Biochemist: The target is large ribosomal subunit protein uL18 from Chlamydiia.

Target sequence: MLTKRKNLHTKKAMRAKRVRKHIRGTSEKPRLCVVKTNKHIGVQIIDDDKGNTIAATSTLAKEFRTTEFNRKSKAAAQQLGTAIAEKAKEKGIEKIVFDRGASKYHGVLAALADAARKAGLKF

Starting antibody Fv, numbered sequentially along each chain: VH: QVQLVQSGAEVKKPGSSVKVSCKASGYTFTSGGISWVRQAPGQGLEYLGYIFVLIGITNYNDKFKGRVTITADKSTSTAYMELSSLRSEDTAVYYCARSSGYSDDDDFNVWGQGTMVTVSS VL: DVVMTQSPLSLPVTLGQPASISCRSSQSLLAYDGNYDLYWFQQRPGQSPRRLIYKASNRDSGVPDRFSGSGSGTDFTLKISRVEAEDVGVYYCMQGFVYPFTFGQGTKLEIK

The predicted pose of the binder on its target:
Amino acid sequence: MLTKRKNLHTKKAMRAKRVRKHIRGTSEKPRLCVVKTNKHIGVQIIDDDKGNTIAATSTLAKEFRTTEFNRKSKAAAQQLGTAIAEKAKEKGIEKIVFDRGASKYHGVLAALADAARKAGLKF
Amino acid sequence: QVQLVQSGAEVKKPGSSVKVSCKASGYTFTSGGISWVRQAPGQGLEYLGYIFVLIGITNYNDKFKGRVTITADKSTSTAYMELSSLRSEDTAVYYCARSSGYSDDDDFNVWGQGTMVTVSS
Amino acid sequence: DVVMTQSPLSLPVTLGQPASISCRSSQSLLAYDGNYDLYWFQQRPGQSPRRLIYKASNRDSGVPDRFSGSGSGTDFTLKISRVEAEDVGVYYCMQGFVYPFTFGQGTKLEIK
């Protein structure tokens, strides 16, 4: 068991809270992580036990970069959510942990999450 | 004006296949998906599956396990639904509908006119 | 699959009177964007389905304001404030929360 040893002090509790909010995935229930920049979105499915990426796509990926979905938008997020769910299915992954970090489910993040859920990812 | 226009009615023998077309116009065909829904005479609506056009992702209702194939031709903006090993209970009107478009507001907002498929010996 | 249950299945209504149709889902339809993925369709005799309400409460353009949708979680309602002759048909709810999408059984609205 990994213990949260340092939840005793306000500053340590804030660090432990931030660490605790860094969600981990496993090989059976990997972590789905969204990366946003000013212009682009990326999504990865990560096995935190092995430290490798199981599946990924982005607005810069070959499948999107020459399309109208080549920049950050709700529409592009829907495409990415659908695509990452299919890539997960191809790898035999049905359940994931959605890592929204400190972000709320707004705009792009919500669109991606909803598309992935509609396509059959459970989280 | 967004439109979905389907192919004409068909009469089929049991054991054969049918392929219904759905031609889209008035929007970017690759921006979303096409769903297929059927309605047996006097009955309710039943979802068959979809295709997300840009990357060809499909999802099928397990009830039709292995009998339904949904495809799309980007060059003609046309989606297709093929149902194989037809049975008399497959007699229905088959609809296509726009789904998962540019905006969530577009889900199922446009339907084709329907294609009657009659399966009889 | 998410089960959608409508009631009533048959709804005779006097012209000019209100009508109410209930739809219940076997699980919450709350999406991450804060909306409910619940849709209402009208199918007039001999026609394709027509979307009336999307995301539980948003009325489509061109749908009369006598139609309204409400509800949350698993319980949803379509109301017609004053039924007109053109409202005859079958009404379906549908969940768009997870594939495969599923429909209620339909409610046949008739004028008494």

Structural biologist: All structures and binding effects here are predicted, not measured.

Biochemist: What happens with phenylalanine in place of heavy-chain Ile55 and valine in place of light-chain Tyr32?

Structural biologist: The mutant comes out far behind the starting design in the prediction. Ile55 rests against target Ala83, while Tyr32 nestles among target Tyr105, Ala110, Ala113, Asp114 and Phe123. Valine may be too small there, but the mutant cannot be placed reliably, and either substitution could be responsible.

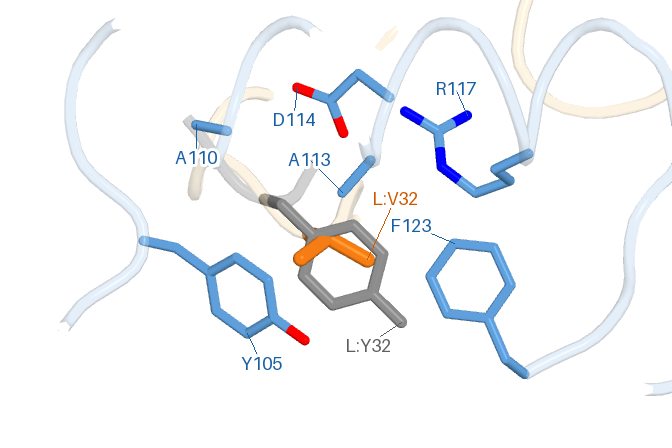
Valine (orange) in place of light-chain Tyr32 (gray), overlaid on the earlier pose, with target Tyr105 and Phe123 (blue). In every panel, a dashed line is a polar contact in that particular model; some don't hold up in repeat predictions, and the text doesn't count them.

Biochemist: And phenylalanine in place of heavy-chain Leu54, aspartate in place of heavy-chain Asn59 and tyrosine in place of light-chain Phe97?

Structural biologist: This comes out behind in the prediction. Originally, Leu54 meets target Phe64 and Phe69, Asn59 grazes the target, and Phe97 lies against target Arg117. The new arrangement is uncertain, leaving the cause open.

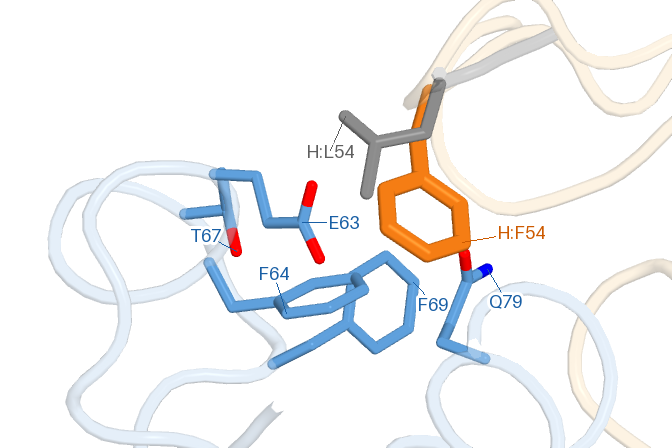
Phenylalanine in place of heavy-chain Leu54, overlaid near target Phe64 and Phe69.

Biochemist: What about heavy-chain aspartate in place of Ser31 and tyrosine in place of Phe52?

Structural biologist: The prediction puts them far behind, without a dependable structure. Ser31 brushes target Glu68, which might repel aspartate. Phe52 sits against target Gln79 and Thr82, where an added hydroxyl might not fit.

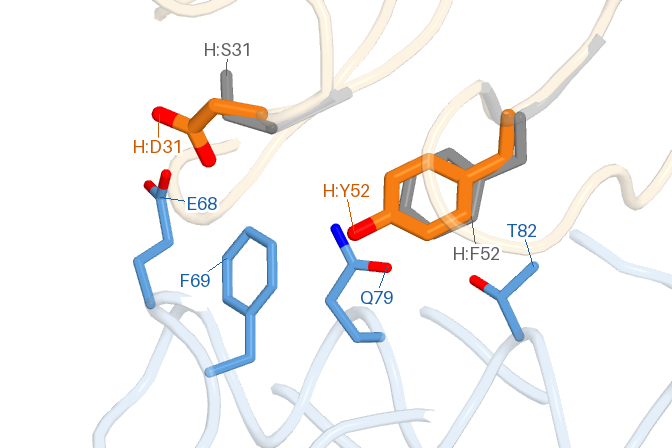
Heavy-chain tyrosine in place of Phe52 and aspartate in place of Ser31, overlaid near target Glu68 and Gln79.

Biochemist: How about light-chain arginine in place of Ala31 and lysine in place of Asp33?

Structural biologist: They come out far behind in the prediction. Both original residues lie near target Asp114, so positive charges look attractive. However, Ala31 also borders target Arg117, which could repel arginine. The mutant's geometry is too uncertain to tell.

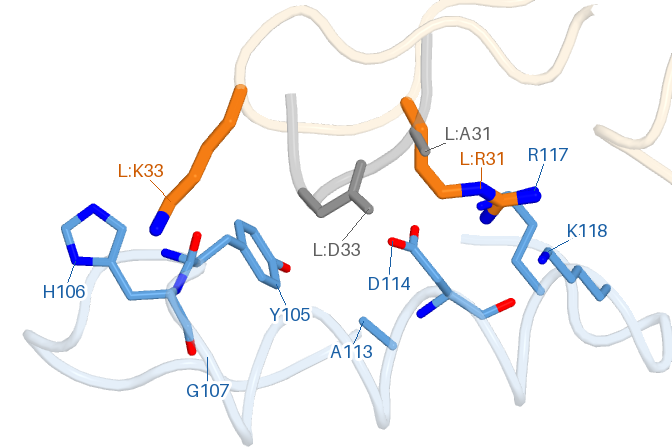
Light-chain arginine in place of Ala31 and lysine in place of Asp33, overlaid near target Asp114 and Arg117.

Biochemist: Suppose the heavy chain takes leucine in place of Thr30, histidine in place of Tyr50 and asparagine in place of Ile55?

Structural biologist: That mutant lands far behind in the prediction, with no trustworthy placement. Thr30 only skims the target and Tyr50 makes no lasting contact. Polar asparagine may suit target Ala83 less than isoleucine does, though its effect isn't isolated.

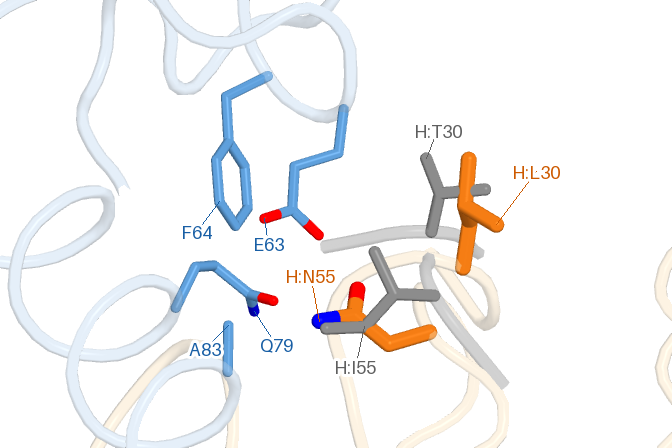
Heavy-chain asparagine in place of Ile55 and leucine in place of Thr30, with target Gln79 and Ala83.

Biochemist: And arginine in place of heavy-chain Phe52, with leucine in place of light-chain Phe97?

Structural biologist: Again far behind in the prediction. One ring is lost beside target Gln79 and Thr82, another beside target Arg117. Their flat surfaces may matter, but the replacements' contacts are unresolved.

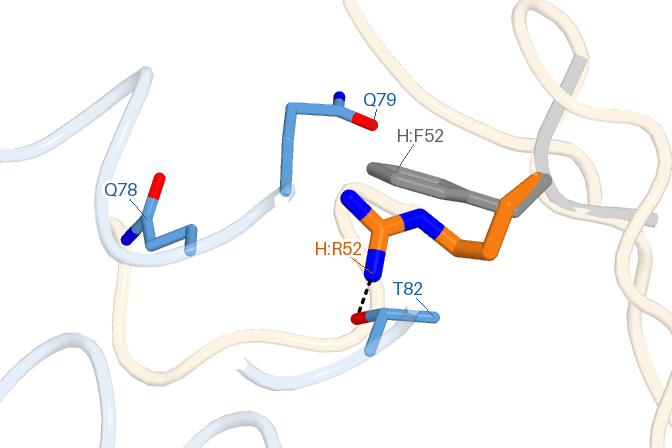
Arginine in place of heavy-chain Phe52, with target Gln79 and Thr82.

Biochemist: What of lysine in place of heavy-chain Thr28, plus light-chain methionine in place of Tyr32 and tryptophan in place of Tyr99?

Structural biologist: In the prediction, this falls far behind and has no clear binding mode. Thr28 is peripheral, but Tyr32 covers a broad patch, and Tyr99 rests on target Lys118 and Ala119. Reshaping those aromatic contacts plausibly hurts.

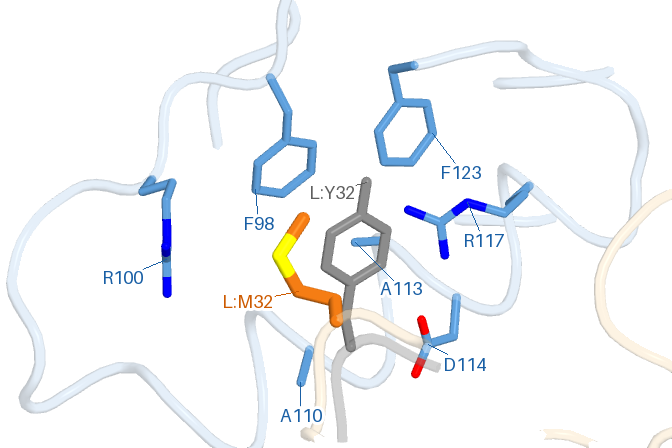
Methionine in place of light-chain Tyr32, with target Ala110, Ala113 and Phe123.

Biochemist: What if heavy-chain aspartate in place of Ser31 accompanies serine in place of heavy-chain Leu54?

Structural biologist: The pair comes out far behind in the prediction. Serine offers little to replace leucine's hydrophobic contact with target Phe64 and Phe69, and aspartate might again be repelled. Without a reliable structure, both remain guesses.

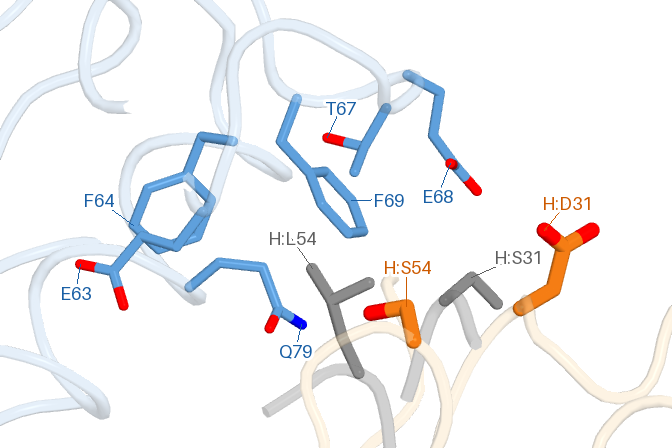
Heavy-chain serine in place of Leu54 and aspartate in place of Ser31, with target Phe64, Glu68 and Phe69.

Biochemist: And light-chain aspartate in place of Phe97 with leucine in place of Tyr99?

Structural biologist: Far behind in the prediction, so the starting design remains the running best. The originals lie against target Arg117 and Lys118 and hydrogen-bond to them through the antibody backbone. Losing the rings may unsettle that loop, though the new contacts are unknown.

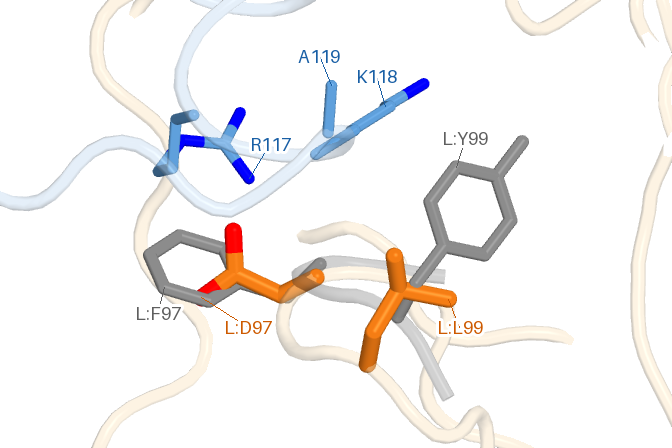
Light-chain leucine in place of Tyr99 and aspartate in place of Phe97, overlaid near target Arg117 and Lys118.

Biochemist: How does valine in place of heavy-chain Ile55 fare, with light-chain leucine in place of Asp33 and lysine in place of Gly96?

Structural biologist: It comes out about level in the prediction and isn't kept. Val55 meets target Phe64 instead of Ala83. Leu33 removes a like charge beside target Asp114, keeps the backbone hydrogen bond and reaches target Ala110 and Ala111. Position 96 stays marginal. Other contacts form, including a salt bridge from light-chain Asp37 to target Lys118, but light-chain Tyr99 loses its hold, perhaps cancelling the gains.

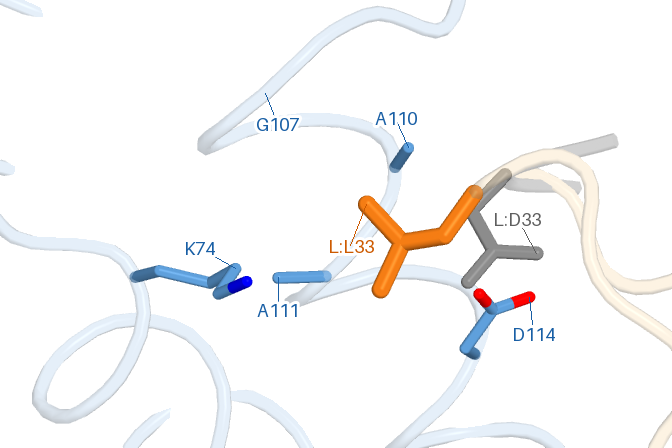
Leucine in place of light-chain Asp33, with target Ala110, Ala111 and Asp114.

Biochemist: What about isoleucine in place of heavy-chain Val53 and arginine in place of light-chain Val98?

Structural biologist: This mutant comes out ahead in the prediction and becomes the running best. Where Val98 hardly reaches the target, the longer arginine lies along target Arg117 and hydrogen-bonds to the backbone of target Leu121. That probably helps. Position 53 has no persistent contact either way, but could contribute indirectly.

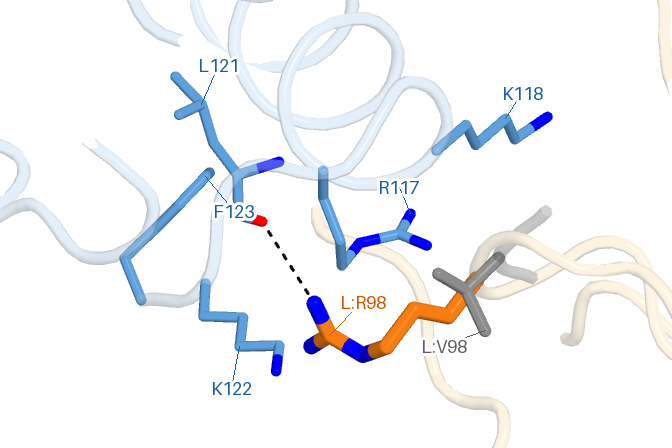
Arginine in place of light-chain Val98, with target Arg117 and Leu121.

Biochemist: And heavy-chain arginine in place of Ile57, with serine in place of heavy-chain Asp104?

Structural biologist: The prediction puts this ahead of the running best, and both carry forward. Arg57 preserves isoleucine's contacts with target Thr82, Ala83 and Glu86, adding salt bridges to target Glu63 and Glu86 and a hydrogen bond to Gln79. Those gains may outweigh the losses: Ser104 gives up aspartate's hydrogen bond to target Gln78, and heavy-chain Leu54 trades target Phe64 and Thr67 for Glu68.

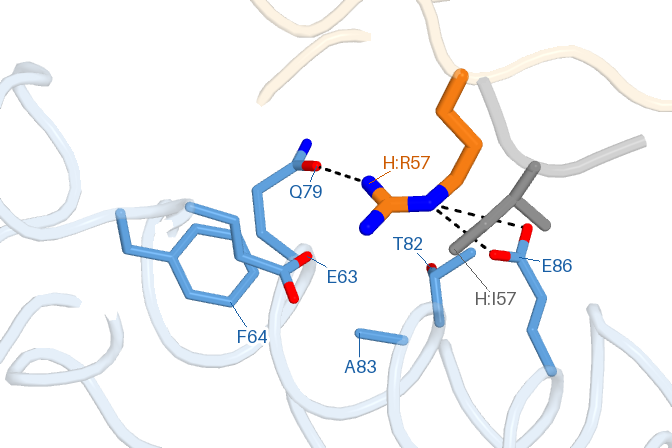
Arginine in place of heavy-chain Ile57, with target Glu63, Gln79 and Glu86.

Biochemist: What comes of arginine in place of heavy-chain Tyr102, with glutamate in place of both light-chain Phe97 and Tyr99?

Structural biologist: It drops far behind the running best in the prediction, with no settled placement. Tyr102 rests on target Ala75, and the other rings on target Arg117 and Lys118. Glutamates complement those positive charges on paper, but apparently cannot make up for three lost rings.

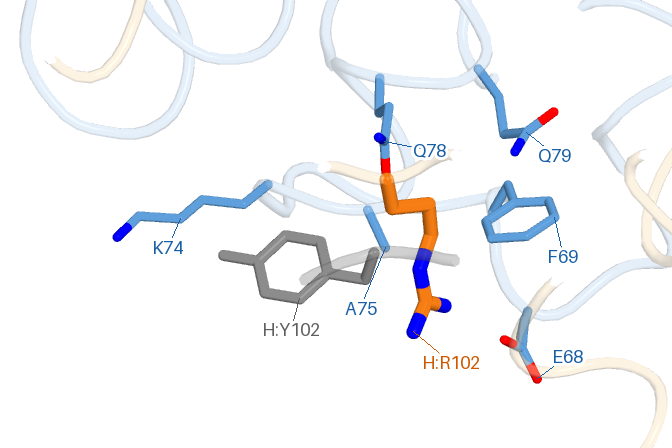
Arginine in place of heavy-chain Tyr102, overlaid near target Ala75 and Gln78.

Biochemist: And heavy-chain leucine in place of Ile55, glutamate in place of Asp107 and aspartate in place of Asn109?

Structural biologist: They come out ahead in the prediction, giving a new running best. By now Ile55 only brushes the target, whereas leucine settles against target Phe64, Phe69 and Gln79, perhaps because it branches farther from the backbone. Neither Asp107 nor Asn109 has a stable contact beforehand; afterwards Glu107 grazes target Lys118 and Asp109 still has none. Leucine is the likeliest contributor, though not tested alone.

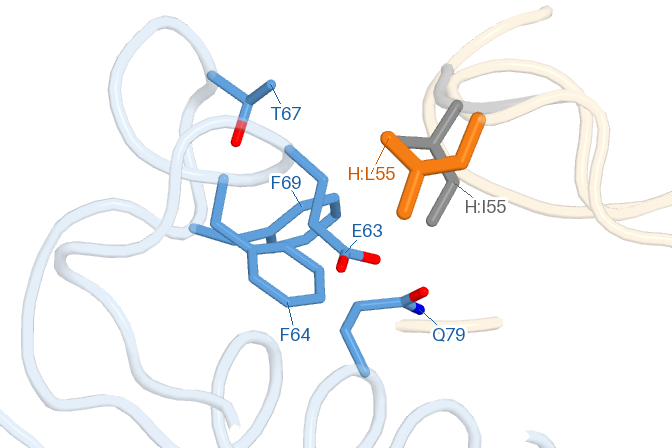
Leucine in place of heavy-chain Ile55, with target Phe64, Phe69 and Gln79.

Biochemist: How about aspartate in place of heavy-chain Leu54, with light-chain phenylalanine in place of Tyr32 and asparagine in place of Gly96?

Structural biologist: That comes out behind in the prediction and is dropped. Leucine's contact with target Glu68 and Phe69 gives way to a negative charge beside Glu68, a likely penalty. Phe32 keeps tyrosine's contacts and position 96 remains marginal, while light-chain Phe101 loses touch with target Lys118.

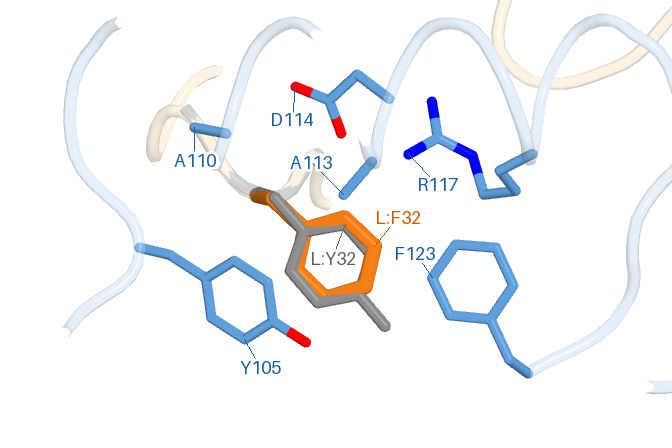
Phenylalanine in place of light-chain Tyr32, with target Tyr105, Asp114 and Phe123.

Biochemist: Which design is best overall?

Structural biologist: The one with heavy-chain Ile53, Leu55, Arg57, Ser104, Glu107 and Asp109, plus light-chain Arg98. It comes out far ahead of the start in the prediction, with a confidently modelled interface.

Final sequence: VH: QVQLVQSGAEVKKPGSSVKVSCKASGYTFTSGGISWVRQAPGQGLEYLGYIFILLGRTNYNDKFKGRVTITADKSTSTAYMELSSLRSEDTAVYYCARSSGYSSDDEFDVWGQGTMVTVSS VL: DVVMTQSPLSLPVTLGQPASISCRSSQSLLAYDGNYDLYWFQQRPGQSPRRLIYKASNRDSGVPDRFSGSGSGTDFTLKISRVEAEDVGVYYCMQGFRYPFTFGQGTKLEIK

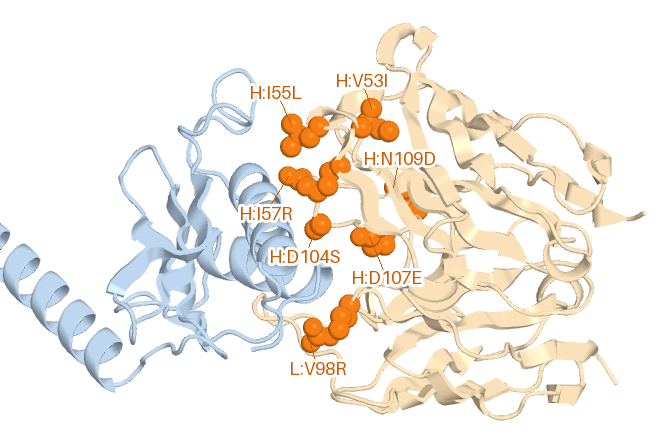
The final complex, with the target pale blue, the antibody pale orange and substituted side chains as orange spheres.

Biochemist: So what does this target want from a binder?

Structural biologist: In the heavy chain, the predictions favor hydrophobic Phe52, Leu54 and Leu55 around target Phe69, with Arg57 pairing with target Glu86 and Tyr102 on target Ala75. In the light chain, they favor an aromatic ring at 32 beside target Tyr105 and Phe123, rings at 97 and 99 against target Arg117 and Lys118, Asp37 pairing with that arginine, and Arg98 reaching the target backbone. They disfavor mutants that strip those rings, even for complementary charges, or put small polar or acidic residues at heavy-chain 54. Since every mutant combines substitutions, each single-position preference remains an inference.